# Mutating a minibinder against the Roseivivax leucine-responsive regulatory protein

The target was the leucine-responsive regulatory protein from Roseivivax.

Target sequence: MLDDTDRRILRQYQAAPDLSGQDLAERAGVTATTLARRLERMRAEGVLRGTRAVIDWAALGYAVEVSLRVTLDKSQPQAFEDFAAAARAVPEVLEIQTFLGQVDVRLSVIARDLAHYQLLYREKLLALPHITDLEALMHIARVKYDESLPL

Starting binder: GYLTEEQARRRLRELAEQGKSVALKSNSREDLEVMDKINLAYVNIQEDLGITRYTIYQRDKAGKYYSLVSPGPETVSFEVVDGKLYEIDN

Folding the sequences together gives this model.
């Protein structure tokens, strides 16, 4: 169970994950020993799952972002599993979400430009198994590396 | 009749200048490459006119292929049949 001290530590850590242990302890209002013990416990309990690099894909030249809504042929008992496995293999697919209802899956997709997306769509996305309905909305903007992201 | 490549480009420029949306449809997967070329041409024409933000909607269902570029209140529709572009009236 997280207490108020744990929450203070996590707020400071999330806001500035590169802080030294000393700086983090100071901002959270705890001793370095208390910080270390609490972080170790939170890692052991699975509360603090780790850190990852966050990379701006626009800076890597990806100017197209697309949300695809997919409906699968559910008369096929392996439809979702086959689709998900194939979709995971497409590097430009960044996210696969499942739903209950009319739409079965949502994909988040990036591409360098419209021509790249058009080829990706025809060659890879339409080839994914068991699709009965595919609906896509994309926004295309000509911006510098950091202008297409909400800050 | 169908539009030649030159006629299509001229028509698309007229539509971009008027701020209209372009819809394409086809009943054949083989026409997707033609639809892609037309949509790319329209996007490039819009960019030449200084339009740098637009949306593309696509829907592919039951062998019917549809796209709409820069959704707005006025849409001009075209159909692709056997690789040839036809403008649809009303």

All structures and binding outcomes described here were computed, and none was measured.

## Step 1: D60N

The D60N mutant showed enhanced predicted binding. In the binder's second strand, Asp60 had contacted and hydrogen-bonded to target Tyr121. Asn60 lay against Leu126 instead, keeping the backbone hydrogen bond to Leu134. A neutral amide may suit these nonpolar neighbors better than a carboxylate. This became the best design so far.

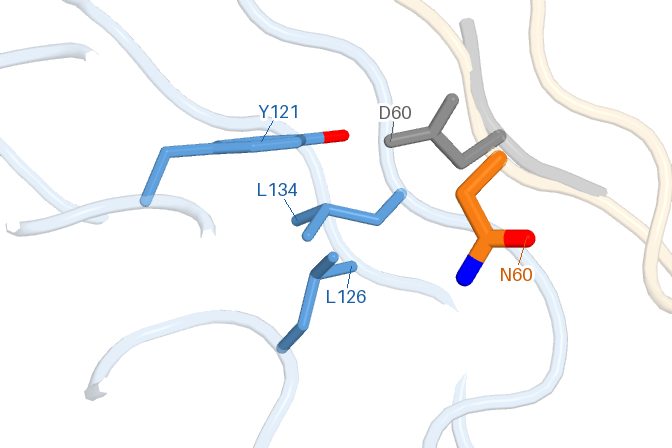
D60N beside target Tyr121, Leu126 and Leu134, with the old side chain gray, the new one orange and target residues blue. The close-ups each come from a single predicted structure, whose polar contacts are dashed; the text follows the consensus of the predictions, so the two can differ.

## Step 2: A62N

A62N matched the best design so far in predicted binding and was not kept. Either loop residue only grazed target Thr132. Binder Asn60 gained a hydrogen bond to target Tyr121, without evident benefit.

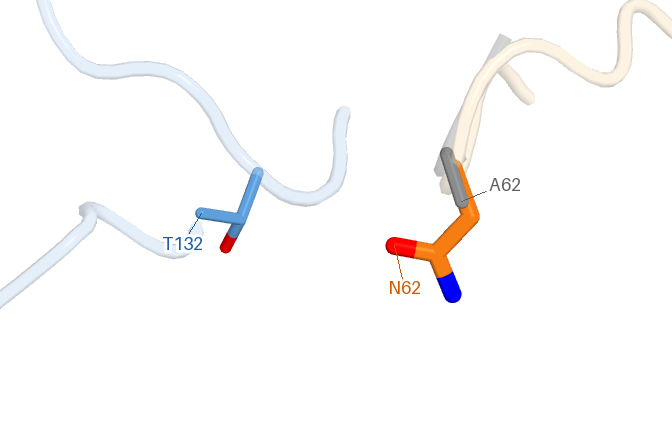
A62N near target Thr132.

## Step 3: L32N, E33D, R59K and K61R

With L32N, E33D, R59K and K61R, predicted engagement was severely impaired, and the set was discarded. Leu32 and Glu33, in the binder's second helix, had rested against target Arg122. On the strand, Arg59 had formed salt bridges with target Asp133 and Glu135, and Lys61 had touched Asp133. The variant could not be placed reliably, leaving the cause unresolved.

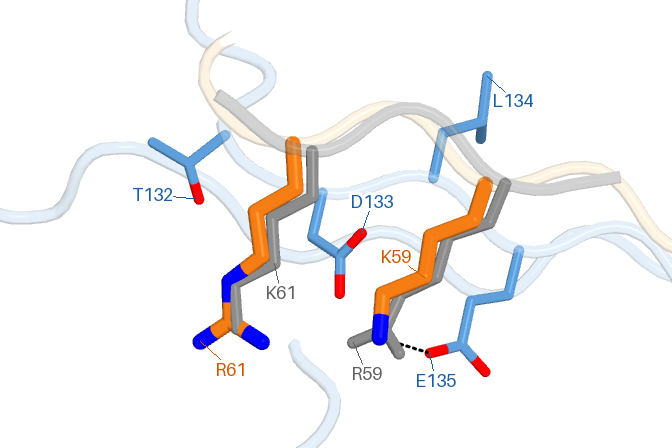
R59K and K61R beside target Thr132, Asp133, Leu134 and Glu135.

## Step 4: D36N

D36N was predicted to bind far more loosely, with no dependable complex, and was dropped. Asp36, in the second helix, had contacted target Gln118 and formed a salt bridge with Arg122. Asparagine is similar in size but uncharged, so losing that bridge was the likely cause.

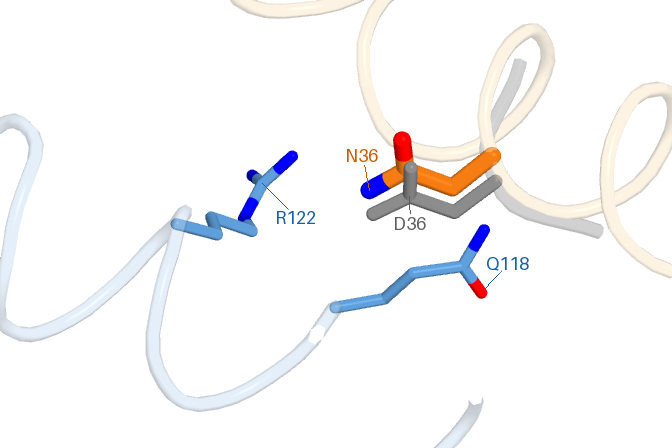
D36N beside target Gln118 and Arg122.

## Step 5: D36S, L40A and K61F

The predicted affinity of the D36S, L40A and K61F variant came out far behind, and it was rejected. No convincing binding arrangement emerged. Losing the Asp36 charge again might have sufficed, but the set also shortened the side chain touching target Leu114 and removed the lysine beside Asp133.

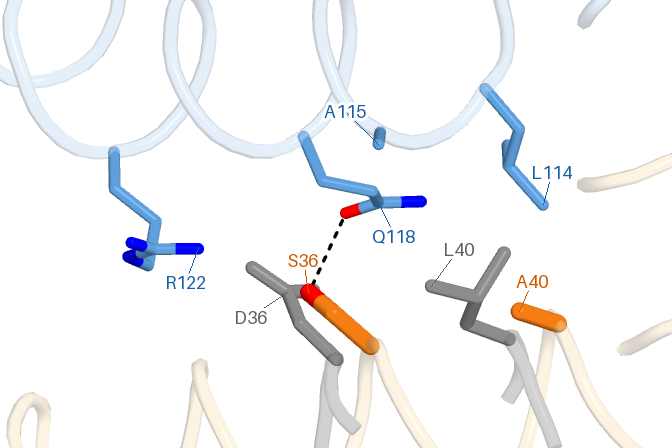
D36S and L40A near target Leu114, Ala115, Gln118 and Arg122.

## Step 6: V81K

The V81K mutant preserved predicted binding and was not adopted. Neither valine nor lysine at this fourth-strand position made lasting contact with the target.

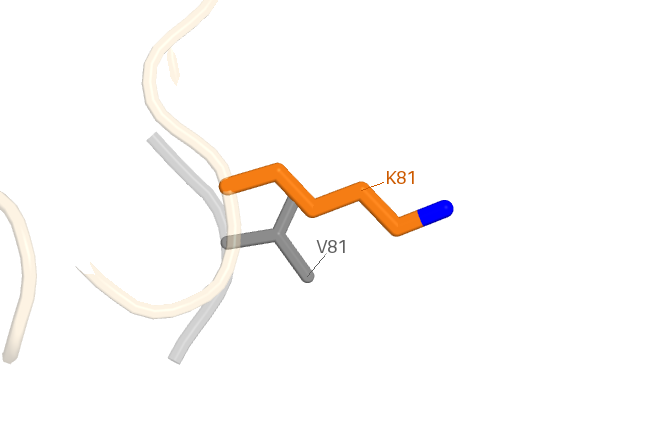
V81K, with no target residue close enough to draw.

## Step 7: I56L, N60Y and S67Y

Together, I56L, N60Y and S67Y outperformed the best design so far in predicted binding, and all were carried forward. On the second strand, Leu56 traded target Leu114 for Tyr117 while holding Met138. Tyr60 reached Ile131 as well as Leu126, plausibly because its ring covered more nonpolar surface. Third-strand Tyr67 brushed target Tyr121, which Ser67 had not. Binder Gln58 also gained contacts with Tyr117 and Tyr121. No mutation could be credited alone.

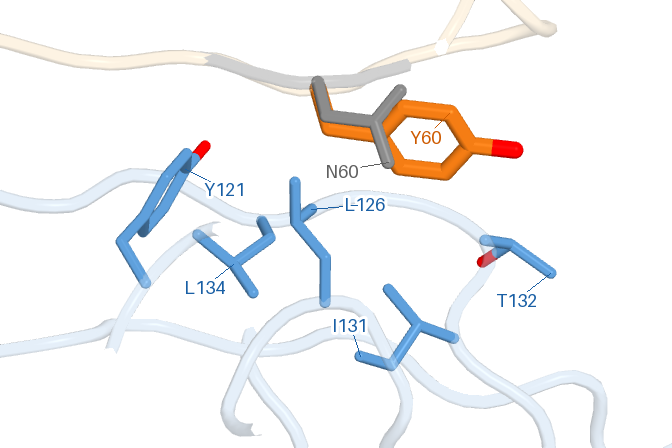
N60Y among target Tyr121, Leu126, Ile131, Thr132 and Leu134.

## Step 8: L32M, E33R, L56M and A62I

When the binder took on L32M, E33R, L56M and A62I, predicted engagement fell sharply, and the set was abandoned. Positions 32 and 33 had touched target Arg122, Leu56 had met Tyr117 and Met138, and Ala62 had skimmed Thr132. Repulsion between the new Arg33 and target Arg122 was one possible cause, but there was no trustworthy complex to examine.

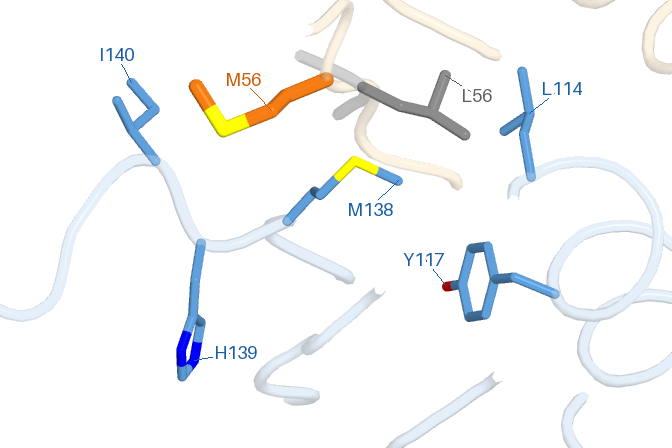
L56M, laid onto the earlier design's pose, near target Leu114, Tyr117, Met138, His139 and Ile140.

## Step 9: N39L, K61M and A62F

The N39L, K61M and A62F variant was predicted to bind much like the best design so far, which stayed in place. In the second helix, Leu39 replaced a hydrogen bond to target Gln118 with packing against Leu114 and Gln118. Met61 gave up the salt bridge to Asp133, and Phe62 only grazed Thr132. New hydrogen bonds to Gln118 from binder Gln58 and Tyr67 may have helped offset the losses.

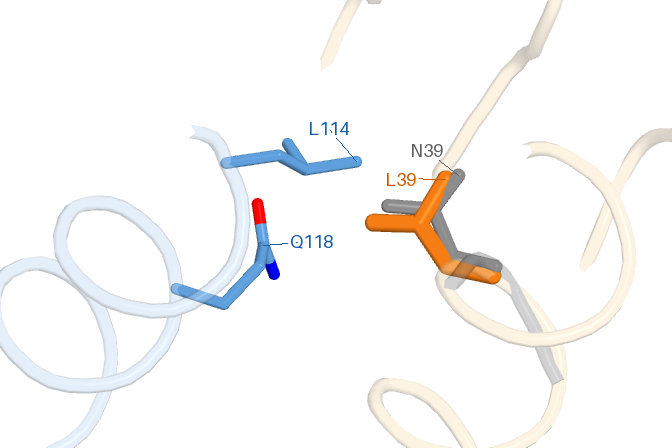
N39L beside target Leu114 and Gln118.

## Step 10: Q46L, D48E and G72S

With Q46L, D48E and G72S, predicted affinity came out even, and the set was not retained. Helix positions 46 and 48 and loop position 72 had no persistent target contact before or after. Binder Tyr54 lost contact with target Met138 at no apparent cost.

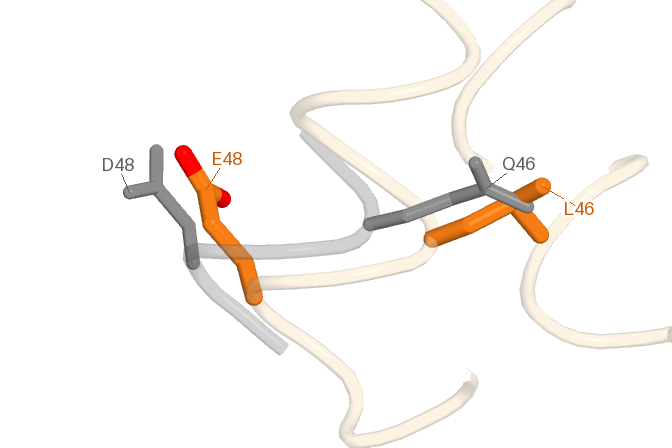
Q46L and D48E, with no target residue close enough to draw.

## Step 11: R29V, Q58L and Y60Q

The R29V, Q58L and Y60Q mutant showed greatly diminished predicted binding and was discarded. Arg29, in the second helix, had hydrogen-bonded to the backbone of target Arg122 and Leu126, whereas short, nonpolar Val29 lost touch with the target. Leu58 lost the hydrogen bond to Tyr117 and contact with Tyr121, and Gln60 no longer reached Ile131. The backbone bond between binder Leu56 and target Met138 also disappeared. These losses probably added up.

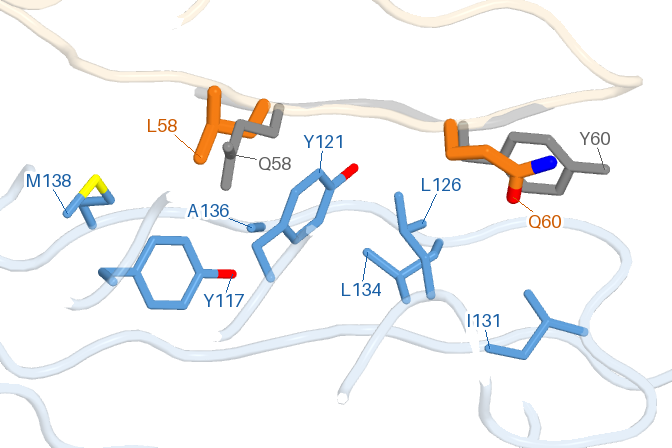
Y60Q and Q58L among target Tyr117, Tyr121, Leu126, Ile131, Leu134, Ala136 and Met138.

## Step 12: R29Y, N39E, L40M and Q46L

The set R29Y, N39E, L40M and Q46L surpassed the best design so far in predicted binding and replaced it. All lay in the second helix. Tyr29 kept the hydrogen bond to the backbone of target Arg122 and leaned on that residue instead of Leu126. Glu39 preserved the bond to Gln118, the longer Met40 reached Ala115 as well as Leu114, and Leu46 stayed clear of the target. Binder Leu56 shifted from Tyr117 back to Leu114. Fuller packing around Leu114 may have helped, although no mutation was isolated.

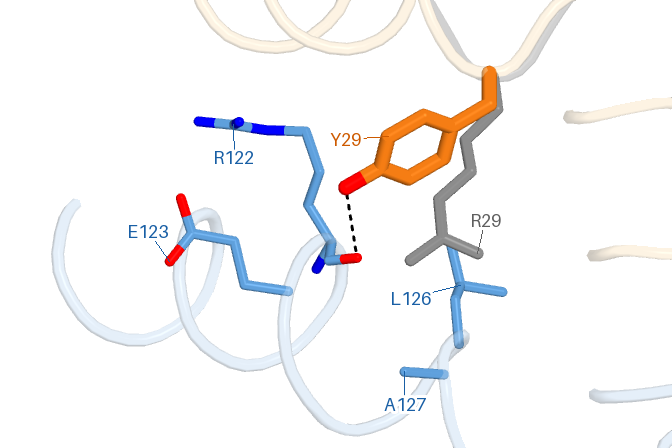
R29Y beside target Arg122, Glu123, Leu126 and Ala127.

## Step 13: E33D

With E33D, predicted engagement was preserved, and Glu33 was retained. Both acids made only glancing contact with target Arg122. This suggested that E33D alone had not caused the drop in step 3, although the surrounding design had since changed.

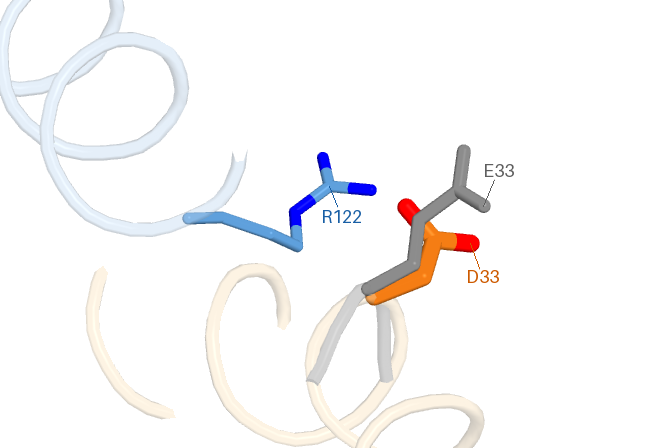
E33D near target Arg122.

## Step 14: E39K, Y57F and A62L

The E39K, Y57F and A62L variant was predicted to bind more loosely and was dropped. Lys39 still hydrogen-bonded to target Gln118 and added packing on it and Leu114, while Leu62 gained a backbone bond to Thr132. However, Phe57 lacked the hydroxyl that had bonded to Glu135, and binder Leu56 lost its backbone bond to Met138. These losses along the strand may have outweighed the gains.

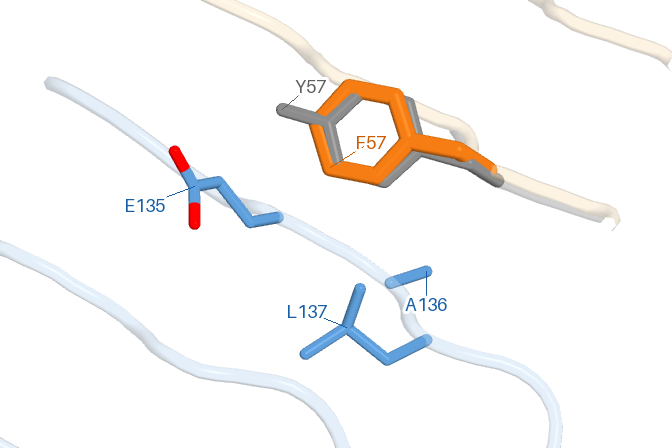
Y57F beside target Glu135, Ala136 and Leu137.

## Step 15: Y29R

The predicted affinity of the Y29R reversion came out level, so Tyr29 stayed. Arg29 also hydrogen-bonded to the backbone of target Arg122, but rested on Leu126, and binder Glu33 gained a salt bridge to Arg122. Either long hydrogen-bond donor seemed adequate, so R29Y probably did not explain the gain in step 12.

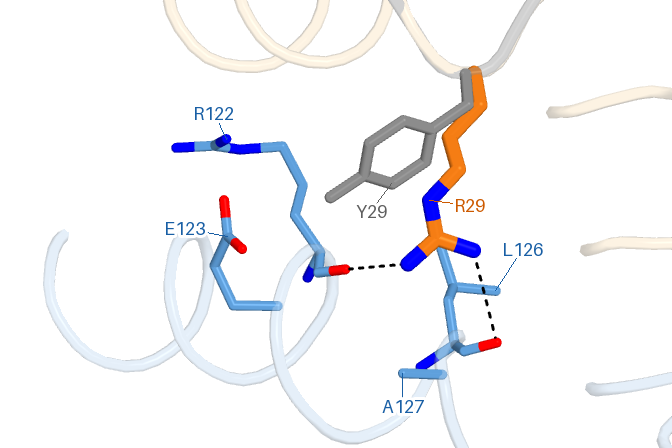
Y29R beside target Arg122, Glu123, Leu126 and Ala127.

## Step 16: L32V, L56V, Y57M and Y60R

The L32V, L56V, Y57M and Y60R mutant had diminished predicted binding and was rejected. Val32 still touched target Arg122, but the shorter Val56 lost Leu114, Met57 lost the hydrogen bond to Glu135, and Arg60 lost Ile131. The backbone bonds at positions 56 and 60 survived, suggesting that strand pairing needed support from well-fitted side chains.

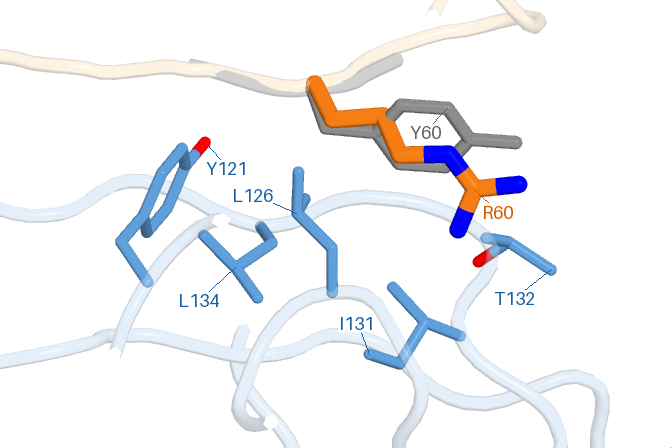
Y60R among target Tyr121, Leu126, Ile131, Thr132 and Leu134.

## Step 17: E39N, M40L and Q58E

The set E39N, M40L and Q58E underperformed the best design so far in predicted binding and was not kept. Asn39 only brushed target Gln118, and Leu40 no longer reached Ala115. Glu58 kept its backbone bond to Ala136 and contact with Tyr121, but placed a charge in largely nonpolar surroundings. Either the reversions or that charge could have been responsible.

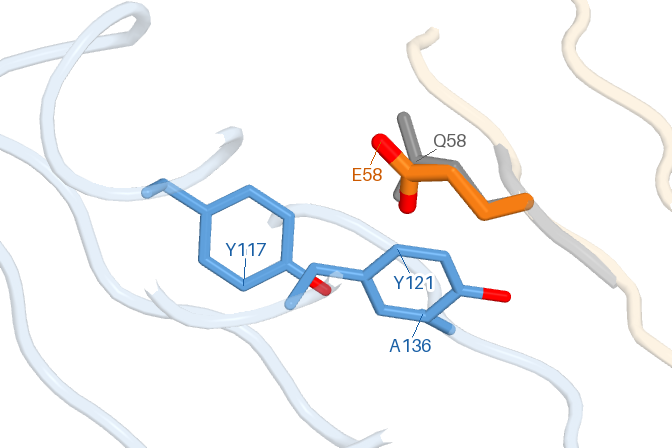
Q58E beside target Tyr117, Tyr121 and Ala136.

## The final design and what the target favors

The best design overall came from step 12. It carried R29Y, N39E, L40M, Q46L, I56L, D60Y and S67Y, had a confidently modelled interface, and was predicted to bind far better than the starting binder.

Final binder: GYLTEEQARRRLRELAEQGKSVALKSNSYEDLEVMDKIEMAYVNILEDLGITRYTLYQRYKAGKYYYLVSPGPETVSFEVVDGKLYEIDN

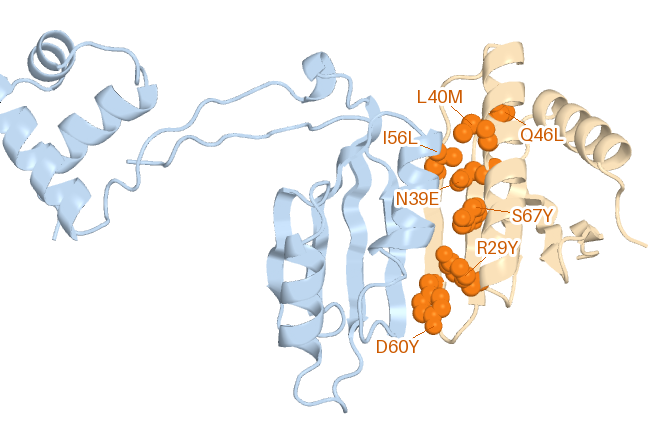
The final complex, with the target pale blue, the binder pale orange and side chains that differ from the start as orange spheres.

The predictions favored a binder strand pairing through the backbone at positions 56, 58 and 60 with target Met138, Ala136 and Leu134. Its preferred side chains were leucine at 56 against Leu114 and Met138, neutral glutamine at 58 against Tyr121, and tyrosine at 60 over Leu126 and Ile131. Tyr57, Arg59 and Lys61 complemented the acidic Asp133 and Glu135, although Lys61 appeared replaceable.

On the binder's helix, the clearest predicted need was the negative charge of Asp36 opposite target Arg122. The predictions also favored a long hydrogen-bond donor at 29, leucine at 32, glutamate at 39 toward Gln118, and nonpolar Met40 and Val43 over Leu114.

Above all, they argued against neutralizing position 36. Sets that shortened 29 or 56, removed the Tyr57 hydroxyl, charged 58 or replaced Tyr60 also fared worse, though those mutations were never tested alone. Changes confined to the fringe or to positions away from the target brought no predicted gain.